Mutations in a minibinder against a Mesorhizobium carboxymuconolactone decarboxylase family protein

The target is a carboxymuconolactone decarboxylase family protein from an unclassified Mesorhizobium: MQQGFDFQTAESAFDAVNAVRALEEAVKNCGFEQSLIVLVKMRASQINGCAWRIHSHIRNARFHGQTEERLRVLHAWRDPAMPFSARERAALAWTEALTVLSTTHVTDAIHQQAREQFDRDELAKLTLLVGTTNLWDRLSIGFRSVLHAAGEACSDGRSTGCTCSATIVPVDVRYAQRRRKQPASSRT

The starting design is a 66-residue minibinder: GLSYAERIEILAKKLKIAEDKYDKYLEMYKKADGKTRAILKKLIEALDTKAGDLQTAKIYNSIKAN

Computed backbone of the complex, before any changes:
């Protein structure tokens, strides 16, 4: 009758979180290949340092055909020697630009690269995927929704030195060393 | 009634169980073919959905607790 109507449907934060879940499902079903979706999610969570979301994304990436080799070098995707397609590189550039937006902005070059691989409708959907992933990461980090099952030892709090987190993978140091003359993020 | 912290602990335990099953079935899936592979695919997809729901509930209760 109305047990599900009682307290859960009346709380606005619960409704908002469920709307984010529904948005995530719609974006997952929007027509992108699942192997691309998992790379985008993985990269956004790497940049944000959201360890438990990284663990979840790794599981999904393996299920959707991403190899361990590709996952291990994902942070270095800008290096031409790394095994990522032009379509994957465009999605990753877009993901990084929108994840650290105040630093990188969306330059004309990044936008042009995206439009070479994605039409306007696809790019809107990719943007929603990036935004939804960032939203979940921010909720998780901001409200301390850490890995309780794996993170019992992490309460001492040094996340940069903490071994309980998945590898926090900062900006590509190898790529930055090769291309220190192209820091689009540094001009913003 | 349970506190939000107690709900988070229960949800974390359930999430761990779902993740462990996912990892087990994923290893079997890599080696499987034919009908067995199709069955494992459906089981993995169901566990992914369950894990997503548990993660969502855990985040909600974390919002309420903090």
């Amino acid at each position: 009758m109305q047990q599900g109507f009682d307290f859960q449907t009346a709380e606005s934060a619960f409704d908002a979180v469920n709307a984010v879940r529904a948005l995530e499902e719609a974006v997952k079903n929007c027509g992108f290949e699942q192997s691309l979706i998992v790379l985008v999610k993985m990269r956004a969570s790497q940049i944000n340092g959201c360890a438990w979301r990284i663990h979840s994304h790794i599981r999904n990436a393996r299920f959707h055909g991403q190899t361990e080799e590709r996952l291990r070098v994902l942070h270095a995707w800008r290096d031409p020697a790394m095994p990522f397609s032009a379509r994957e590189r465009a999605a990753l550039a877009w993901t990084e630009a929108l994840t650290v937006l105040s630093t990188t902005h969306v330059t004309d070059a990044i936008h042009q690269q995206a439009r070479e691989q994605f039409d306007r409708d696809e790019l809107a959907k990719l943007t929603l995927l990036v935004g939804t992933t960032n939203l979940w990461d921010r909720l998780s980090i901001g409200f301390r929704s850490v890995l309780h099952a794996a993170g019992e030892a992490c309460s001492d709090g040094r996340s940069t030195g903490c071994t309980c987190s998945a590898t926090i993978v900062p900006v590509d140091v190898r790529y930055a060393q090769r291309r220190r003359k192209q820091p689009a993020s540094s001009r913003t | 009634g349970l506190s939000y912290a107690e709900r988070i602990e229960i949800l974390a335990k359930k999430l761990k169980i779902a993740e462990d099953k996912y990892d087990k079935y994923l290893e079997m899936y890599k080696k499987a073919d034919g009908k067995t592979r199709a069955i494992l695919k459906k089981l993995i997809e169901a566990l992914d959905t369950k894990a997503g729901d548990l993660q969502t509930a855990k985040i909600y209760n974390s919002i309420k607790a903090n």

All structures and outcomes here are computed predictions, and none has been confirmed by experiment.

If the starting design acquires I59R, which way does predicted binding move? Sharply downward, so the mutation is dropped. I59, on the binder's second helix, nestles against target W52, W136 and L139. With arginine there, the binder cannot be placed reliably on the target, probably because a long, charged side chain is a poor match for this hydrophobic patch.

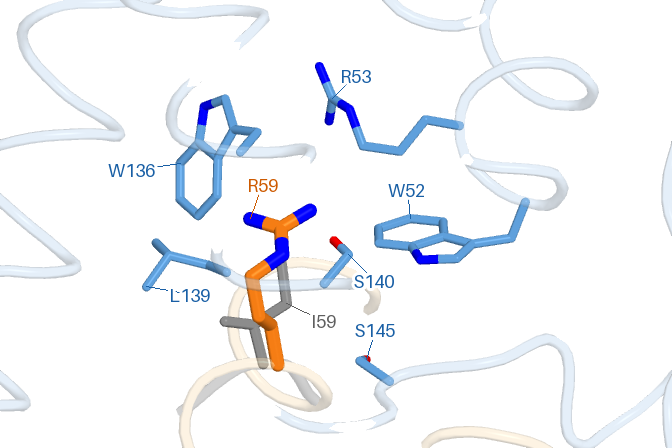
I59R laid onto the earlier pose, with the old side chain gray, the new one orange and target residues, including W52, W136 and L139, blue. Each close-up shows one of several predicted models, with close polar atoms joined by dashes; the text goes by what most predictions agree on, which may be fewer bonds.

Is predicted binding enhanced by the Y60R variant? No, it is greatly diminished, and the starting design stands. Binder Y60, also on the second helix, rests against target F14 and hydrogen-bonds to target E11. Arginine could in principle pair with that glutamate, yet no dependable complex emerges, which suggests that the aromatic ring matters.

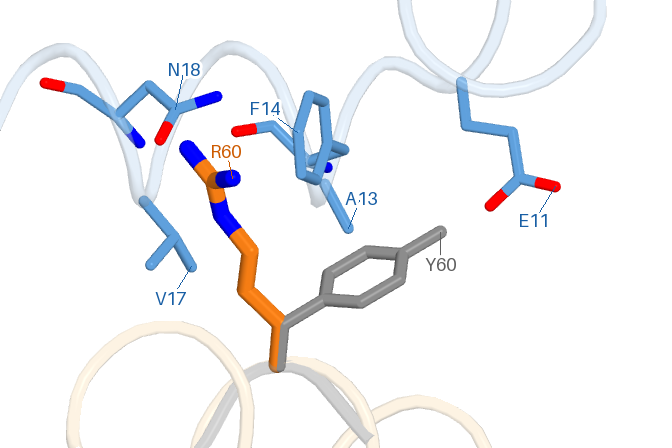
Y60R laid onto the earlier pose, near target E11, A13 and F14.

Does modelled binding survive I63N intact? No, it weakens severely, and isoleucine stays. Binder I63, near the end of the second helix, lies against target F143. Asparagine is similar in size but polar, and the variant finds no convincing binding position, so the loss of nonpolar surface is the likely cause.

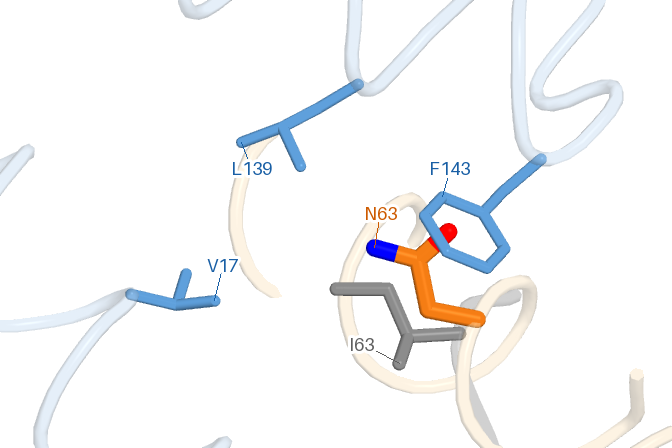
I63N laid onto the earlier pose, near target V17, L139 and F143.

Is T49E predicted to be beneficial, detrimental or neutral? Neutral, and it is not carried forward. Position 49, in the binder's second helix, makes a backbone hydrogen bond to target R21 with either residue. A backbone contact depends little on the side chain, and the glutamate gains no salt bridge.

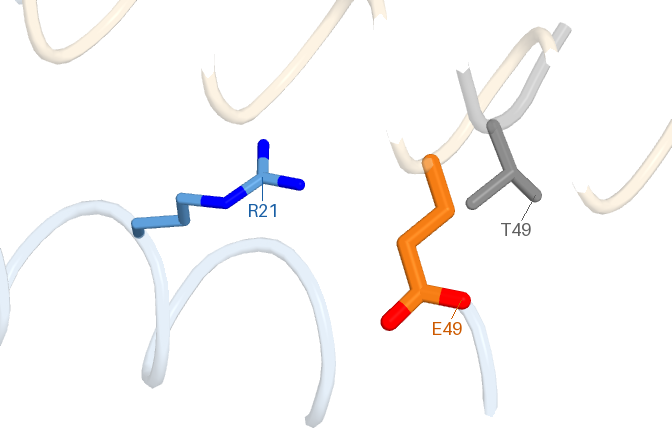
T49E beside target R21.

Is it true that K58I would impair recognition of the target? No, recognition is predicted to improve, and this variant becomes the best design so far. Lysine, on the second helix, hydrogen-bonds to target S145 and the backbone of target V146. Isoleucine gives up those bonds and leans on target W52, while the binder shifts and its S62 picks up a hydrogen bond to S145. The gain may come from covering the tryptophan while S145 still has a partner.

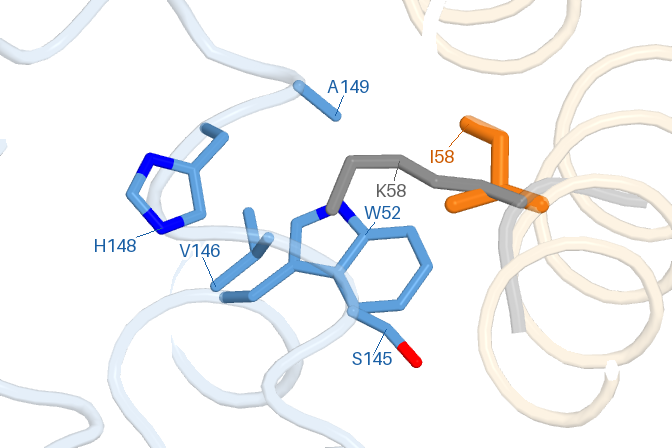
K58I with target W52, S145 and V146.

How does predicted binding shift, if at all, with I44S? It shifts downward, so isoleucine is retained. Both side chains reach target F63 from the second helix, but with serine the binder moves and its E45 loses contact with that ring. A small polar residue probably gives the phenylalanine too little support.

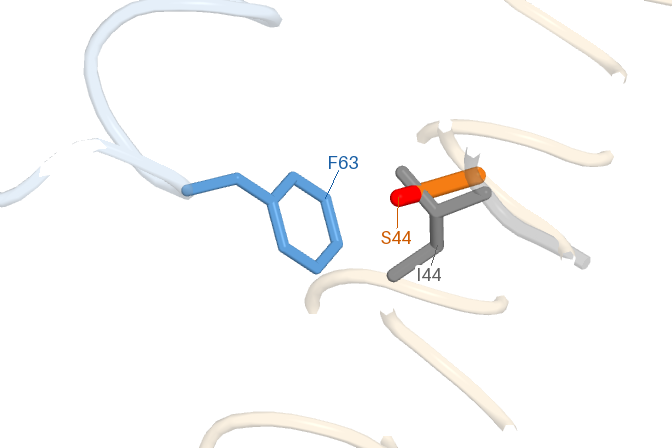
I44S beside target F63.

If the best design so far takes on E19D and A57D, where is binding expected to go? Essentially nowhere, and neither mutation is kept. On the binder's first helix, the shorter D19 preserves both the close contact and the salt bridge that E19 makes with target R59. Position 57, on the second helix, has no lasting target contact before or after. The pose shifts, but the preserved charge pair may explain why little else changes.

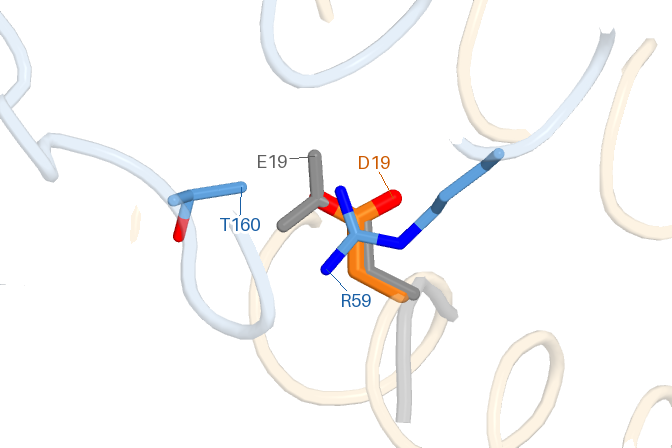
E19D with target R59 and T160.

Does the I58M variant enhance modelled binding? No, binding is essentially unaltered, and I58 remains. Methionine sits against target W52 as isoleucine does, suggesting that this binder position accepts hydrophobic side chains of different shapes.

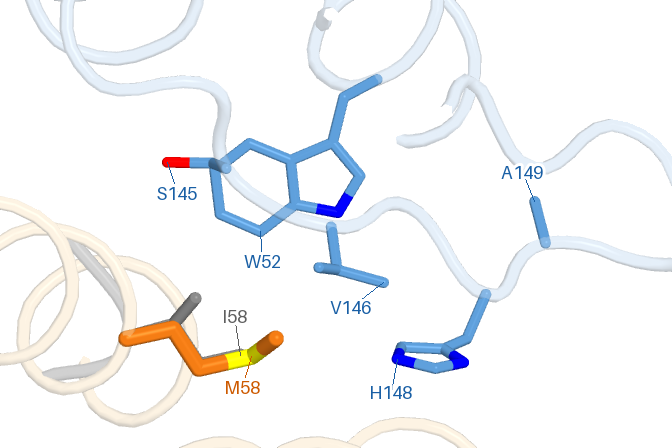
I58M with target W52, S145 and V146.

Does predicted binding come through N66Q intact? Yes, and it improves, so N66Q joins K58I in the best design so far. Asparagine, in the loop at the binder's end, hydrogen-bonds to the backbone of target F143. Glutamine instead lies against that residue, and the pose adjusts. Its extra methylene may supply the reach and surface for a better fit.

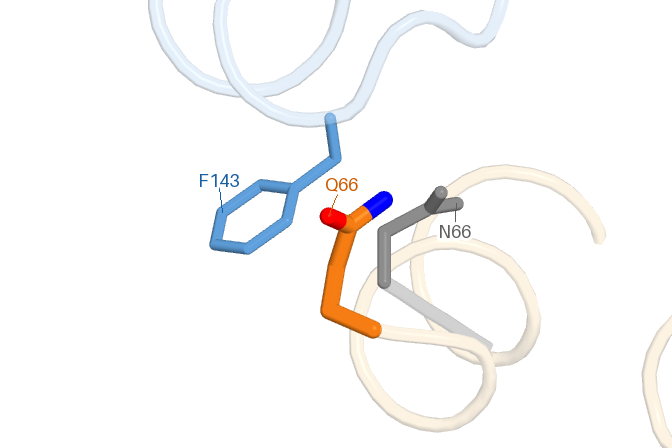
N66Q beside target F143.

Which word suits the predicted effect of Y22N with I44V: beneficial, detrimental or neutral? Detrimental, and strongly so, which leaves both out. Binder Y22, on the first helix, presses against target R59 and hydrogen-bonds to its backbone and to target N60. The shorter asparagine keeps none of this, and binder D23 also stops nestling against R59. Binder V44 still meets target F63, as I44 does. The contacts point toward the missing tyrosine, although neither mutation is tested alone.

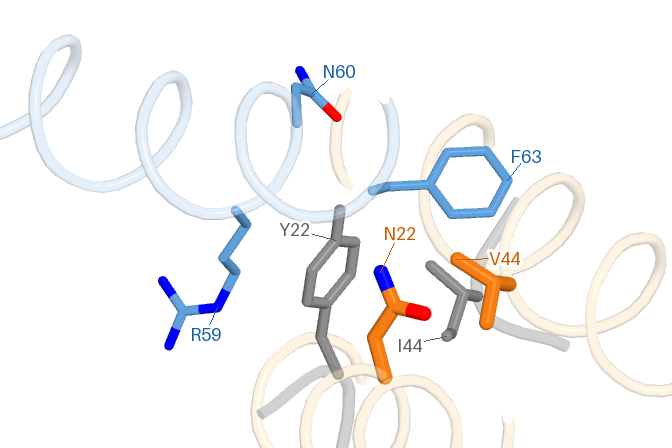
Y22N and I44V with target R59, N60 and F63.

Would it be true to say that E9Q with A57F impairs recognition? No, predicted recognition stays steady, and the pair is set aside. Position 9, on the binder's first helix, has no persistent target contact in either form. Binder F57 reaches target F14, which alanine does not, and binder R7 and L11 gain contact with target F7. These additions bring no clear benefit, for reasons the contacts do not reveal.

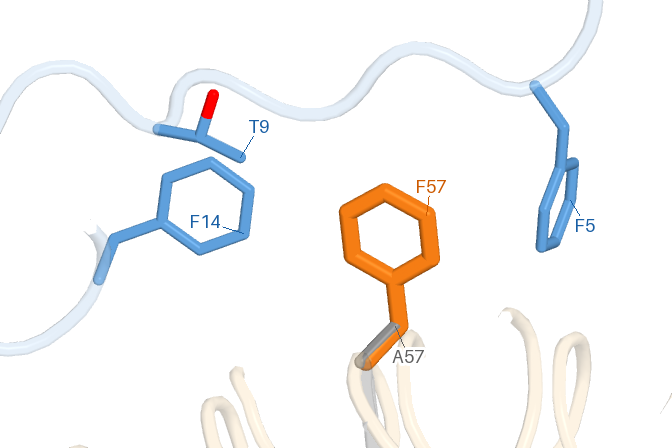
A57F with target F5, T9 and F14.

What shift, if any, does I59H bring to computed binding? A steep drop, so I59 stays. Histidine replaces the isoleucine lodged against target W52, W136 and L139, and the binder's placement becomes uncertain. Histidine and arginine both bring polar nitrogens to this spot, which supports the inference that it needs a nonpolar side chain.

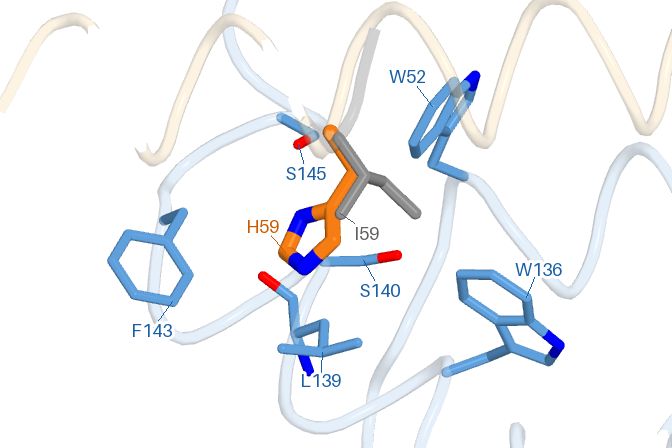
I59H laid onto the earlier pose, near target W52, W136 and L139.

Suppose the best design so far acquires I58R: in which direction would binding move? Far downward, by prediction, and the mutation is discarded. Where isoleucine fits against target W52, arginine only grazes target W52, S145 and V146. The binder moves, and although its L11 gains contact with target F7, its Q55 loses hydrogen bonds to target R53 and S56. Taken with lysine and methionine, this suggests that position 58 prefers hydrophobic bulk to positive charge.

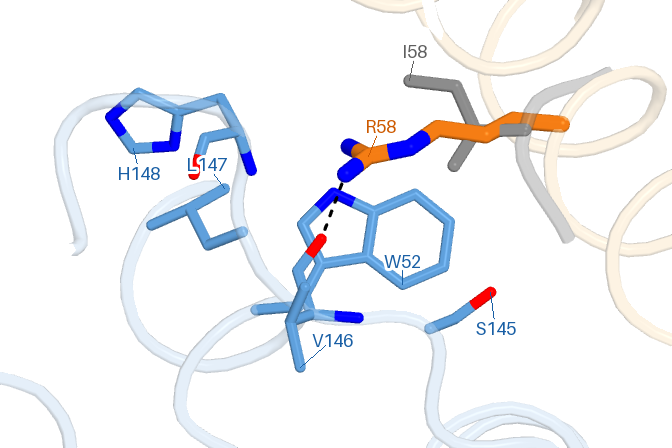
I58R with target W52, S145 and V146.

Is binding expected to be enhanced by K30L? Yes, and the mutation is added to the best design so far. Lysine, on the first helix, has no stable target contact, and leucine merely brushes target R62. Nearby, binder E27 gains a salt bridge with R62, while binder D23 loses its close fit against target R59 and binder Q55 its hydrogen bond to target R53. Removing a positive charge may free E27 to pair with the target's arginine.

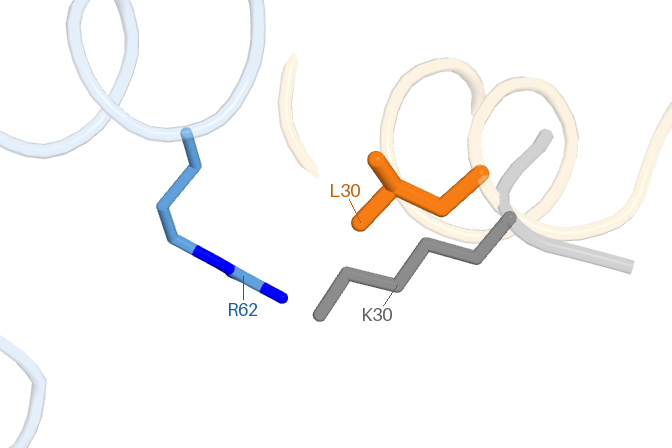
K30L beside target R62.

Does modelled binding hold up under K41R and K64M together? Yes, it improves, and both are carried forward. On the binder's second helix, position 41 lies along target F63 as either lysine or arginine, while position 64 has no regular partner before or after. The contacts do not explain the gain, and neither mutation can be credited alone.

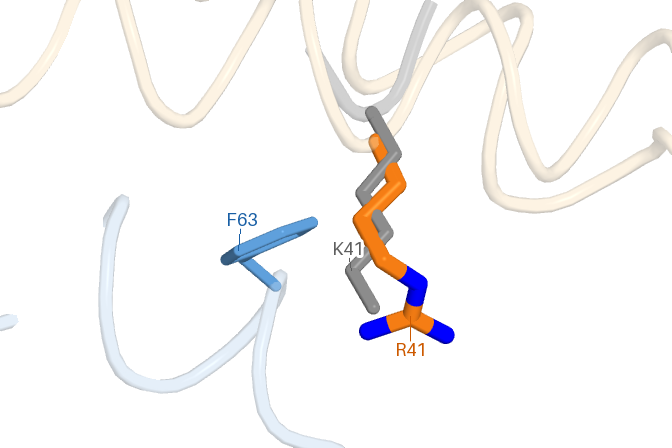
K41R beside target F63.

Is the computed effect of D53P beneficial, detrimental or neutral? Detrimental, so aspartate is kept. Binder D53 forms a salt bridge with target R21, which proline can only rest against. Binder D48 also loses its salt bridge to target K28 and its hydrogen bond to target N60, and binder T49 loses its backbone bond to R21. Proline lacks both the charge and a backbone NH, so it may disturb the second helix as well as break the ion pair.

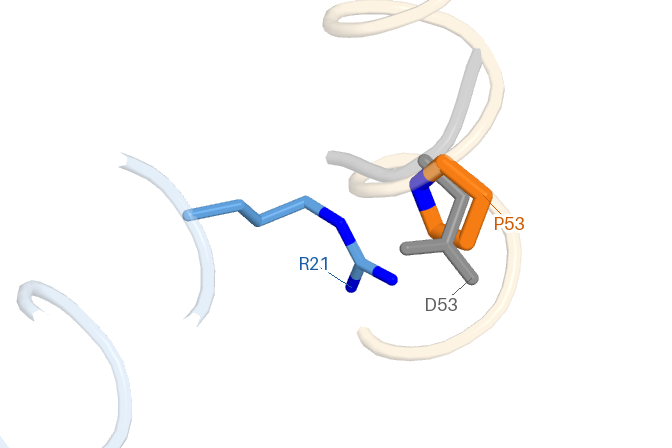
D53P beside target R21.

Is it true that I63R would impair recognition? Yes, predicted recognition is badly impaired, and the variant is not adopted. Arginine still touches target F143, as isoleucine does, but the binder repositions and its T56 loses contact with target W136. As with asparagine, a polar group seems ill suited to this hydrophobic surface.

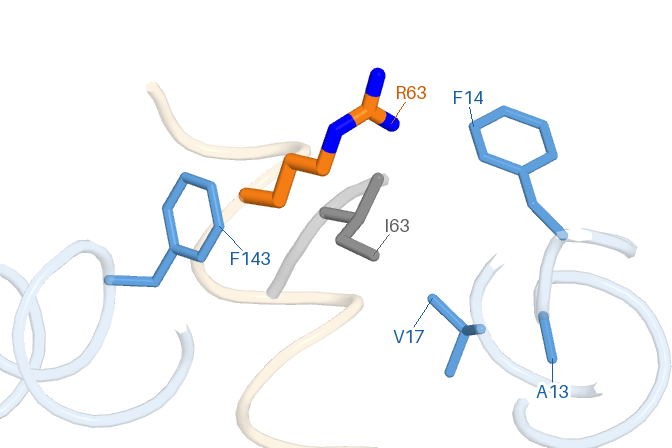
I63R with target F14, V17 and F143.

How, if at all, does predicted binding change with Y29E? It falls, and tyrosine stays. Binder Y29, on the first helix, sits against target F63, whereas glutamate makes no sustained contact. The likely cost is the loss of contact between the aromatic rings.

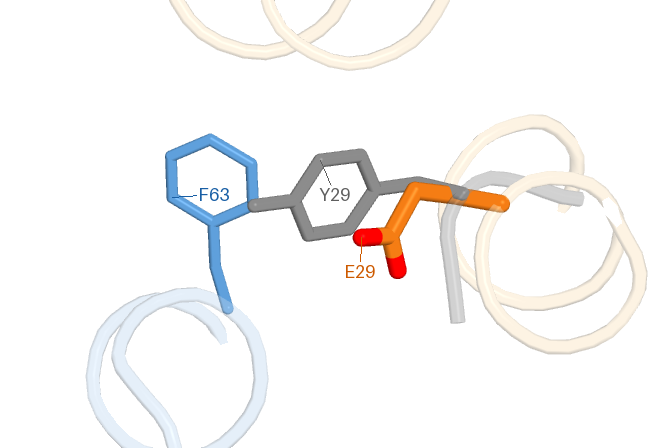
Y29E beside target F63.

The best design overall carries K30L, K41R, K58I, K64M and N66Q. Its interface is confidently modelled, and it is predicted to bind far better than the starting design.

Its sequence is: GLSYAERIEILAKKLKIAEDKYDKYLEMYLKADGKTRAILRKLIEALDTKAGDLQTAIIYNSIMAQ

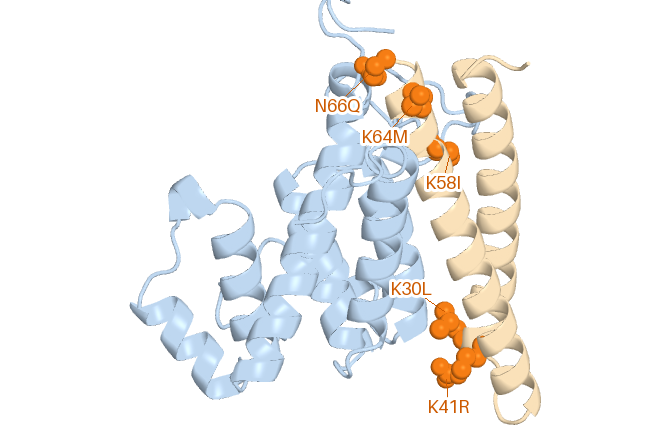
The whole final complex, with the target pale blue, the binder pale orange and the side chains that differ from the start as orange spheres.

The predictions favor a binder that covers the target's hydrophobic surface with its second helix. That means isoleucine at 59 against target W52, W136 and L139, isoleucine at 63 against target F143, tyrosine at 60 against target A13 and F14, and isoleucine or methionine at 58 beside W52. At binder position 66, glutamine suits F143 better than asparagine does.

Around target F63, the predictions favor an aromatic binder residue at 29 and a hydrophobic one at 44, and probably tyrosine at 22 against target R59 and N60. Acidic binder residues meet the target's positive charges: E19 and D23 pair with R59, E27 with R62, D48 with K28, and D53 with R21. Leucine at binder position 30 is favored, as are R41 and M64 taken together, while positions 9, 49 and 57 appear tolerant of the changes tried. The mutations to avoid are those that put polar or charged residues at binder positions 59 and 63, positive charge at 58 or 60, glutamate at 29, serine at 44 or proline at 53.